The target was a KANL3/Tex30 alpha/beta hydrolase-like domain-containing protein from Actinomycetota.

Target sequence: MAEGLGAAGLVLVAYPLHAPGRPDKQRDEHFPAIEVPCLFVSGTRDTFGTPEELTAATASIAGPVTHVWVEGGRHELKGADEQVVAAARDWLGSLG

Starting nanobody, numbered sequentially along the chain: QVQLVESGGGLVQAGGSLRLSCGASGTTLPIQYMGWYRQASGKQRELVASITSSGRTNYADSVKGRFTISRDNAKNTVYLQMNSLKPEDTAVYYCKAAILYSYYPLFYWGQGTQVTVSS

Modelled complex:
Amino acid sequence: MAEGLGAAGLVLVAYPLHAPGRPDKQRDEHFPAIEVPCLFVSGTRDTFGTPEELTAATASIAGPVTHVWVEGGRHELKGADEQVVAAARDWLGSLG
Amino acid sequence: QVQLVESGGGLVQAGGSLRLSCGASGTTLPIQYMGWYRQASGKQRELVASITSSGRTNYADSVKGRFTISRDNAKNTVYLQMNSLKPEDTAVYYCKAAILYSYYPLFYWGQGTQVTVSS
Repeated sequence: MAEGLGAAGLVLVAYPLHAPGRPDKQRDEHFPAIEVPCLFVSGTRDTFGTPEELTAATASIAGPVTHVWVEGGRHELKGADEQVVAAARDWLGSLG
Repeated sequence: QVQLVESGGGLVQAGGSLRLSCGASGTTLPIQYMGWYRQASGKQRELVASITSSGRTNYADSVKGRFTISRDNAKNTVYLQMNSLKPEDTAVYYCKAAILYSYYPLFYWGQGTQVTVSS
């Protein structure tokens, strides 16, 4: 049970869906069991998971999924710390 | 206007087979994910099998080895071959699709098709 840790939701920043060059080995097997709200904050140029790949993988999550995209961002999300924190804060504040 | 239409449900004896189909219409965008879910009376909807645009599949443990998902991208259609059916497979089966529109994932559900497995 994912709820047992008291979490209202999950925030996943630059989720490493797969290693670069290995899109056939994705870290999404547990997604169907996730029932809490999820926020994914990811770069649109992240080689660990493209927007298309993340959409496909997160479609299996049972709970609500929100995506915030850092346009042009790579896996490291350099220079985006304030944007990431603001997105997480705003999303957490919107949970009802 | 995207629509998903399921077909192939029905009544079958235990040990039998059915093939479900789900056709998607109303979009020219690639469909990133297509999946089959089922909901038995009094239970929550659960993922049965899914397939992505790249061909990656996922199966619930309860159906591995008996069910096979496949897709025909030219027809925007997903299939679920259900073999060795058991009474516990009785449920309404729903098709789900995910499309990425300008970085916004959009999800669509079909109306469902009843599968009833008699002993």

All structures and binding outcomes described here were computed, and none was measured.

## Variant 1

Mutating the starting binder with Y103T and L106N gave a far poorer predicted binder. In CDR3, Y103 had rested against target T44, P51 and W69 and made a backbone hydrogen bond to W69, whereas L106 had no consistent partner. The variant could not be placed reliably. Loss of the aromatic ring may have been responsible, but the two mutations were not separated.

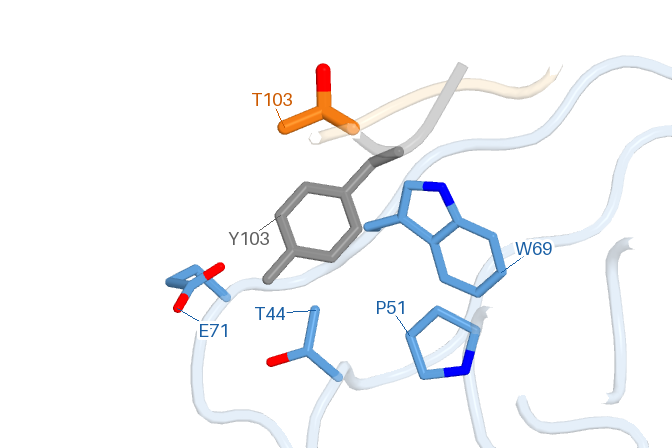
Y103T beside target T44, P51, W69 and E71, with the old side chain gray, the new one orange and the target residues blue. Only one of the repeated predictions is pictured each time, with dashes for its possible hydrogen bonds; only those that persist from model to model count as bonds in the text.

## Variant 2

With L100T in CDR3, the modelled interface improved, and this variant became the current lead. Threonine retained leucine's packing against target P51 and E52 and turned the contact with T55 into a hydrogen bond, suggesting that a small hydroxyl side chain suited this polar stretch of helix. Binder Y103 also gained packing and a hydrogen bond with target E71, and binder Y104 reached target H67.

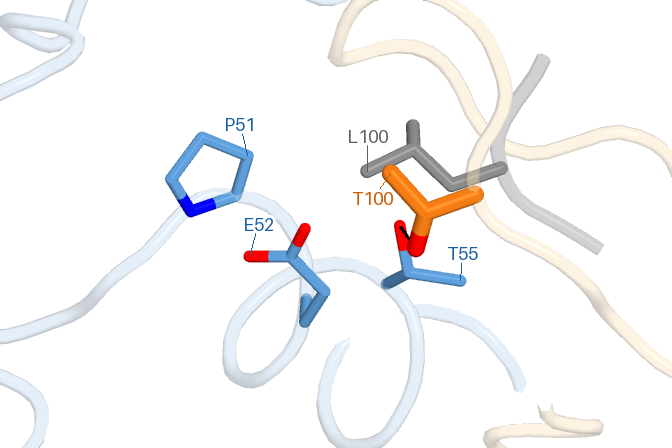
L100T with target P51, E52 and T55.

## Variant 3

The CDR3 mutation Y104I scored far below the current lead. The tyrosine had lain against H67 and W69 on a target strand, and with isoleucine no dependable binding mode emerged. In this version of the loop, a flat ring probably matched those aromatic partners better than a branched chain.

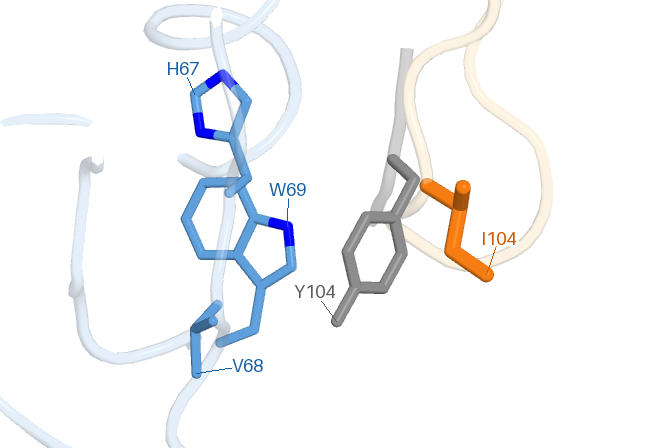
Y104I with target H67, V68 and W69.

## Variant 4

The predicted effect of Y33F with T100R was strongly negative. Y33 in CDR1 had covered target A56, A59 and S60, while binder T100 had hydrogen-bonded to target T55. The variant's placement was uncertain, and either the missing tyrosine hydroxyl or the much longer arginine could have been the cause.

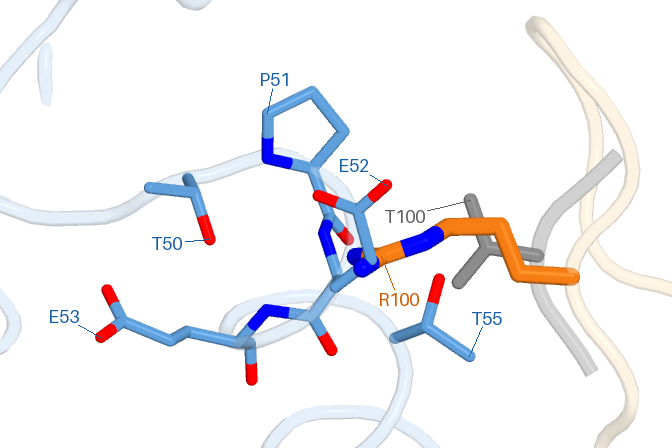
T100R laid onto the earlier design's pose, near target P51, E52 and T55.

## Variant 5

Combining T52A and R56I in CDR2 with I99F and Y104E in CDR3 produced a much poorer predicted binder. R56 had formed a salt bridge with target D28 and a hydrogen bond with Q26, neither possible for an isoleucine side chain. Binder T52 had contacted target A56, binder I99 had grazed target T55, and binder Y104 had met target H67 and W69. No clear complex emerged, and no single mutation could be blamed.

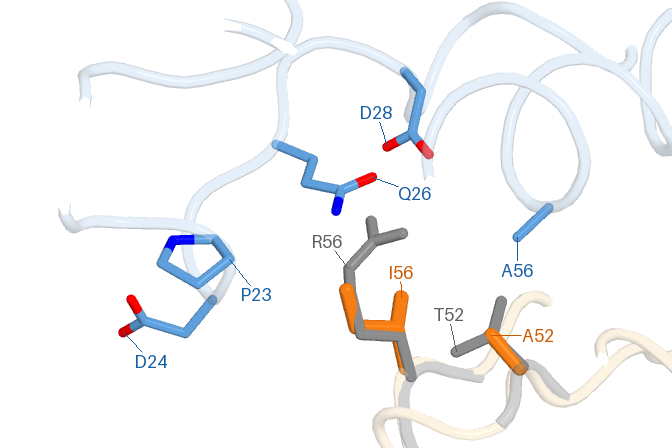
R56I and T52A laid onto the earlier design's pose, near target Q26, D28 and A56.

## Variant 6

The CDR3 pair K96L and P105S scored about level with the current lead and was not carried forward. K96 had hydrogen-bonded to the backbone of target A59, and P105 had sat against target T55 and H67. The binder now docked differently, with L96 against target L92 and S105 bonded backbone to backbone with target V11. A similar outcome thus concealed a different interface.

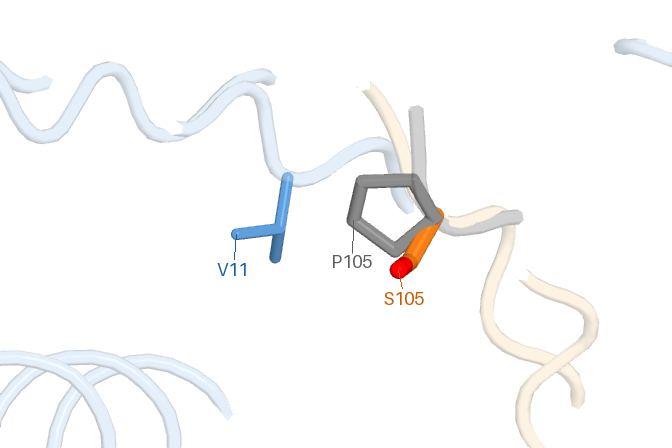
P105S near target V11, with the old binder laid onto the new pose.

## Variant 7

When Y104I was paired with P105T, the modelled interface improved greatly, making this the current lead. T105 paired its backbone with that of target H67, packed against that residue and hydrogen-bonded to W69, while I104 only brushed the strand that Y104 had leaned on. The binder shifted, so that its Q32 left the target helix and its T52 and S54 gained hydrogen bonds to target E52.

Because Y104I alone had been strongly unfavorable, P105T made the difference in this background. Proline lacks a backbone NH and restricts the chain, so replacing it plausibly let CDR3 pair with the target strand.

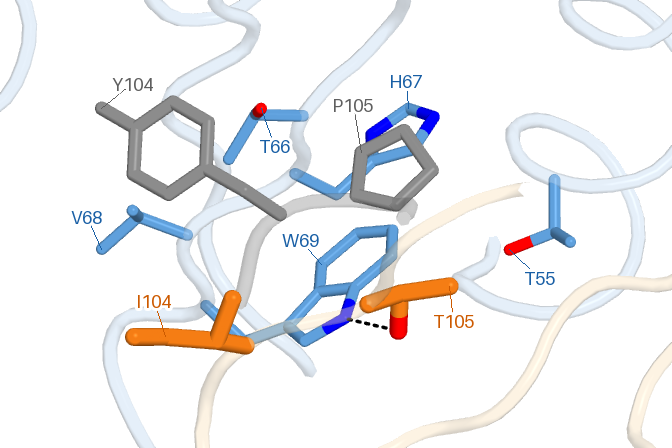
P105T and Y104I near target T55 and T66 to W69, with the old binder laid onto the new pose.

## Variant 8

L29F with Y103T had a roughly neutral predicted effect, and the current lead was retained. Neither residue at CDR1 position 29 engaged the target consistently. T103 gave up the tyrosine's packing against target V68 but preserved the main-chain hydrogen bond with W69. Y103T had been part of a large loss in variant 1, but after the shift this position appeared to act mainly through its backbone.

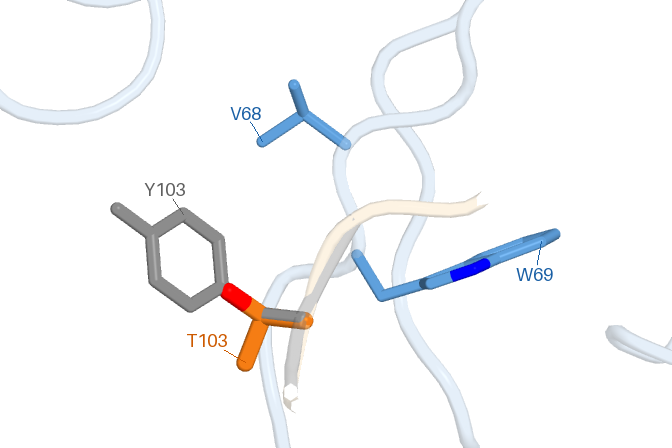
Y103T with target V68 and W69.

## Variant 9

With T105S and L106D in CDR3, the modelled interface deteriorated sharply. T105 had engaged target H67 and W69, and L106 had by now settled against target T66, but the variant had no well-defined position. Serine lacks the branching that favors an extended strand, and aspartate puts a charge where leucine had packed, so either could have disturbed the pairing.

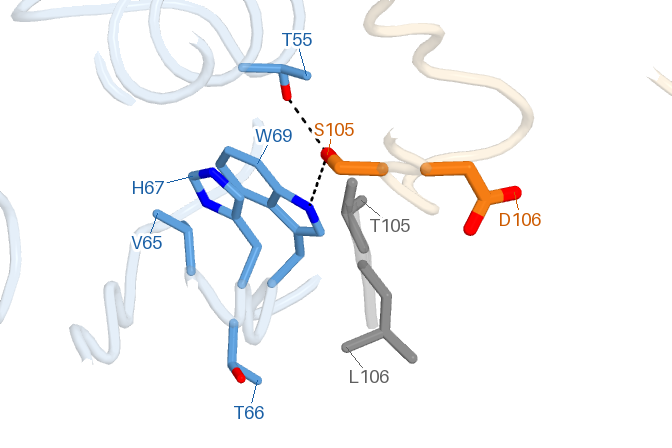
T105S and L106D with target T66, H67 and W69.

## Variant 10

The variant carrying Y33L and K96I scored far below the current lead. Y33 had packed against target A56 and A59, and K96 had hydrogen-bonded to the backbone of target A59 and I61. In the altered docking, L33 had no lasting partner and I96 met target L92. Variant 6 had also moved to L92, suggesting that the lysine's amino group helped to fix the binder's position.

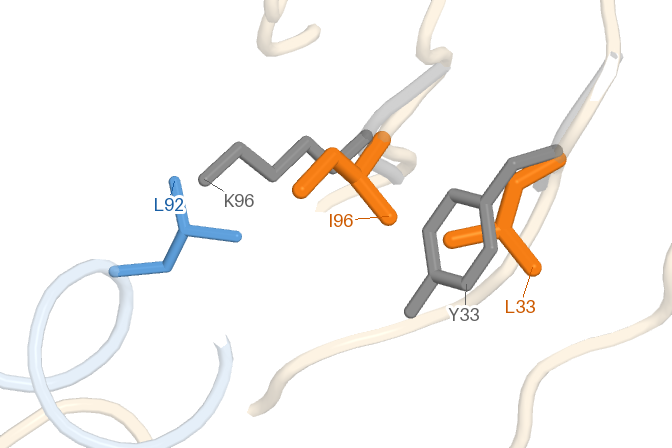
K96I and Y33L with target L92, the old binder being laid onto the new pose.

## Variant 11

Y33K alone made a far poorer predicted binder. The CDR1 tyrosine had covered target A56 and A59, and with lysine the complex could not be modelled with confidence. These alanines present a shallow, nonpolar helix face that probably suits a ring better than a flexible, charged chain.

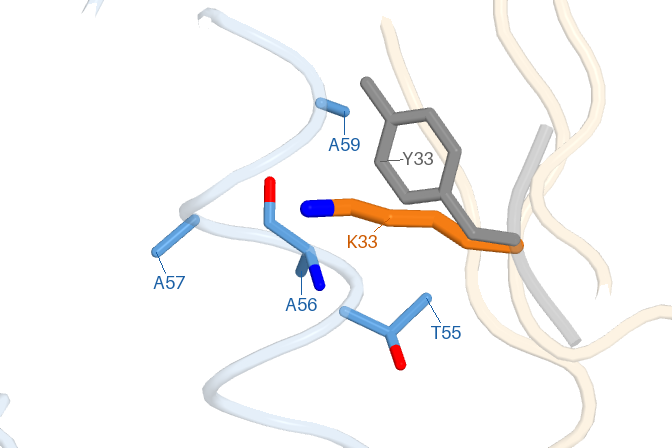
Y33K laid onto the earlier design's pose, near target T55, A56 and A59.

## Variant 12

The predicted effect of L29F, Q32T, T100L and Y103T together was positive, and this variant became the current lead. Where Q32 and T100 had lacked regular partners, T32 lightly touched target T55 and the restored L100 grazed target W69. Binder F29 remained unengaged, T103 kept the backbone bond to target W69, and T105 gained packing against that tryptophan.

Comparison with variant 8 pointed to Q32T, T100L or both, although such light contacts explained little. T100 had already lost its hydrogen bond to target T55, which may be why the earlier gain could now be reversed.

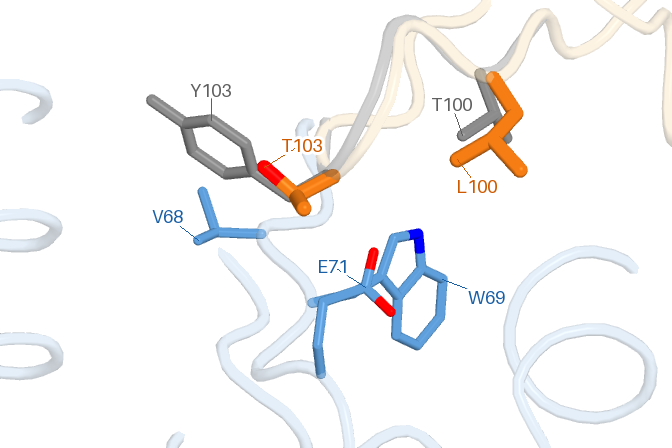
Y103T and T100L with target V68, W69 and E71.

## Variant 13

Y33H, S53T, L100I and T103V together scored far below the current lead. H33 kept the contact with target A56 but lost A59. T53 in CDR2 newly skimmed target E52, I100 grazed target W69 as leucine had, and V103 added packing to its backbone bond with W69. Reduced coverage of the helix may have mattered, but these modest changes did not account for so large a drop.

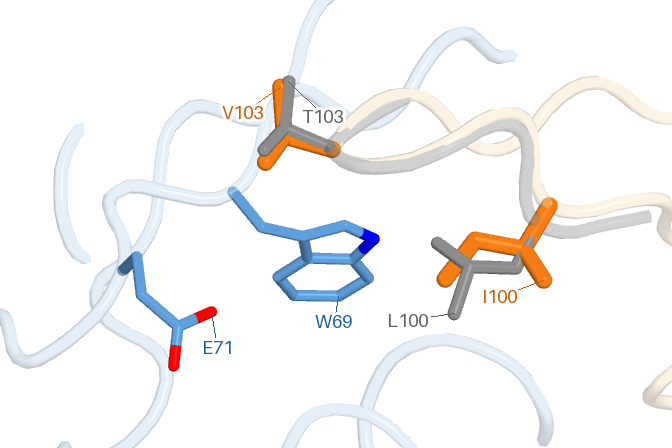
T103V and L100I with target W69 and E71.

## Variant 14

The modelled interface deteriorated with Y33M and R56Y. M33 reached target A59 but no longer A56, and Y56 made only glancing contact with target E52, where arginine had formed a salt bridge. Binder Y37 and K96 gained packing against target A59, and K96 bonded to the backbone of target I61, apparently without offsetting the losses.

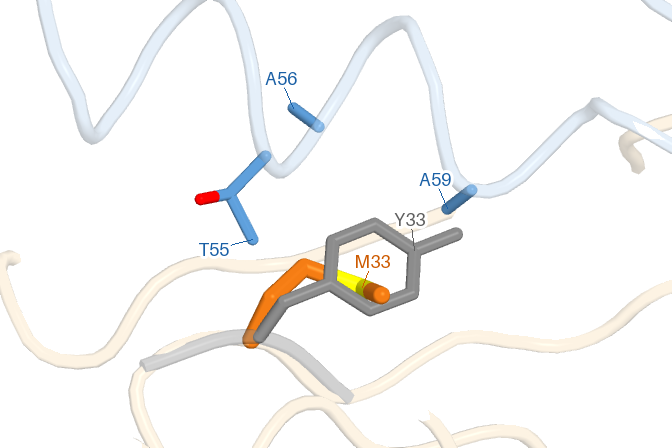
Y33M with target T55, A56 and A59.

## Variant 15

T52H with I104S yielded a poorer predicted binder. H52 in CDR2 still lay against target E52 but lacked threonine's hydrogen bond. S104 packed against target V68, which isoleucine had only brushed, and binder Y33 gained contact with target T55. The lost hydrogen bond was a plausible cause, though serine's weaker strand preference could also have contributed.

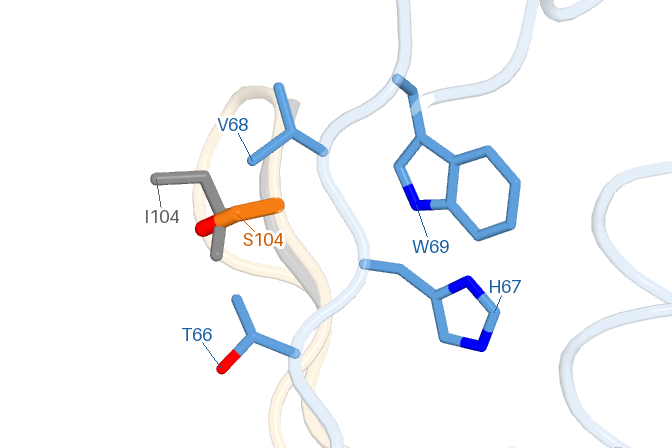
I104S with target T66, H67, V68 and W69.

## Variant 16

Y33R had a strongly negative predicted effect. Without the ring over target A56 and A59, no reliable binding mode was found. As with lysine, a long cationic side chain seemed ill suited to this nonpolar patch.

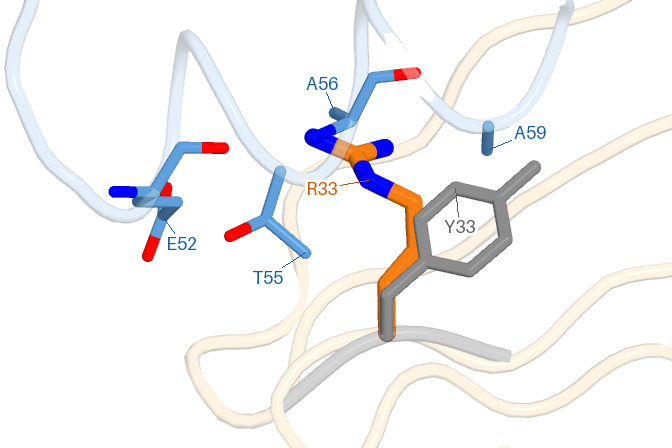
Y33R laid onto the earlier design's pose, near target E52, T55, A56 and A59.

## What the predictions favored

Variant 12 was the best design overall, scoring far above the start with a confidently modelled interface. It carried L29F, Q32T, Y103T, Y104I and P105T.

Final sequence: QVQLVESGGGLVQAGGSLRLSCGASGTTFPITYMGWYRQASGKQRELVASITSSGRTNYADSVKGRFTISRDNAKNTVYLQMNSLKPEDTAVYYCKAAILYSTITLFYWGQGTQVTVSS

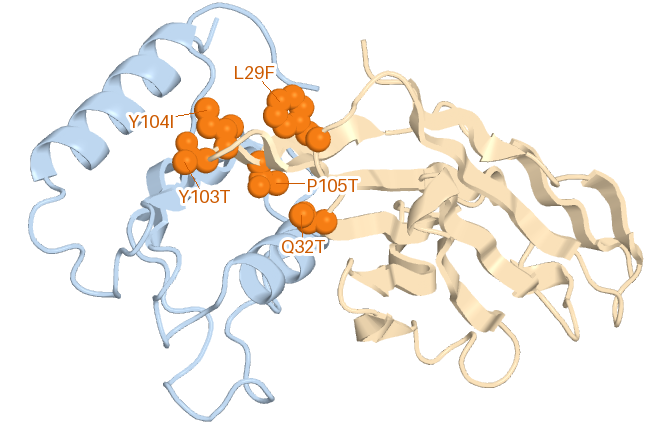
The whole final complex, with the target pale blue, the binder pale orange and side chains that differ from the start as orange spheres.

The predictions favored a binder that engaged both a strand and a helix of the target. Along the strand, binder positions 103 and 105 paired through their backbones with target W69 and H67. Threonine was favored at 105, beside a leucine at 106 against target T66. Once this pairing had formed, position 103 accepted tyrosine or threonine.

On the helix, the favored binder laid the aromatic Y33 over target A56 and A59, and F107 against target T55, A59 and nearby V65. Binder Y37 and K96 supplied hydrogen bonds to the backbone of target A59, while CDR2 met the acidic target E52 with the hydroxyl-bearing T52 and S54 and the positive R56. Y37, S54 and F107 were never mutated, so their roles rested on contacts alone.

The predictions argued most directly against a positive charge at binder position 33, and every variant lacking that tyrosine fared worse. With less certainty, since the mutations came in combinations, they also discouraged removing the polar partners of target E52, pairing serine at 105 with aspartate at 106, and placing a hydrophobic residue at 96 if this binding mode was to be kept.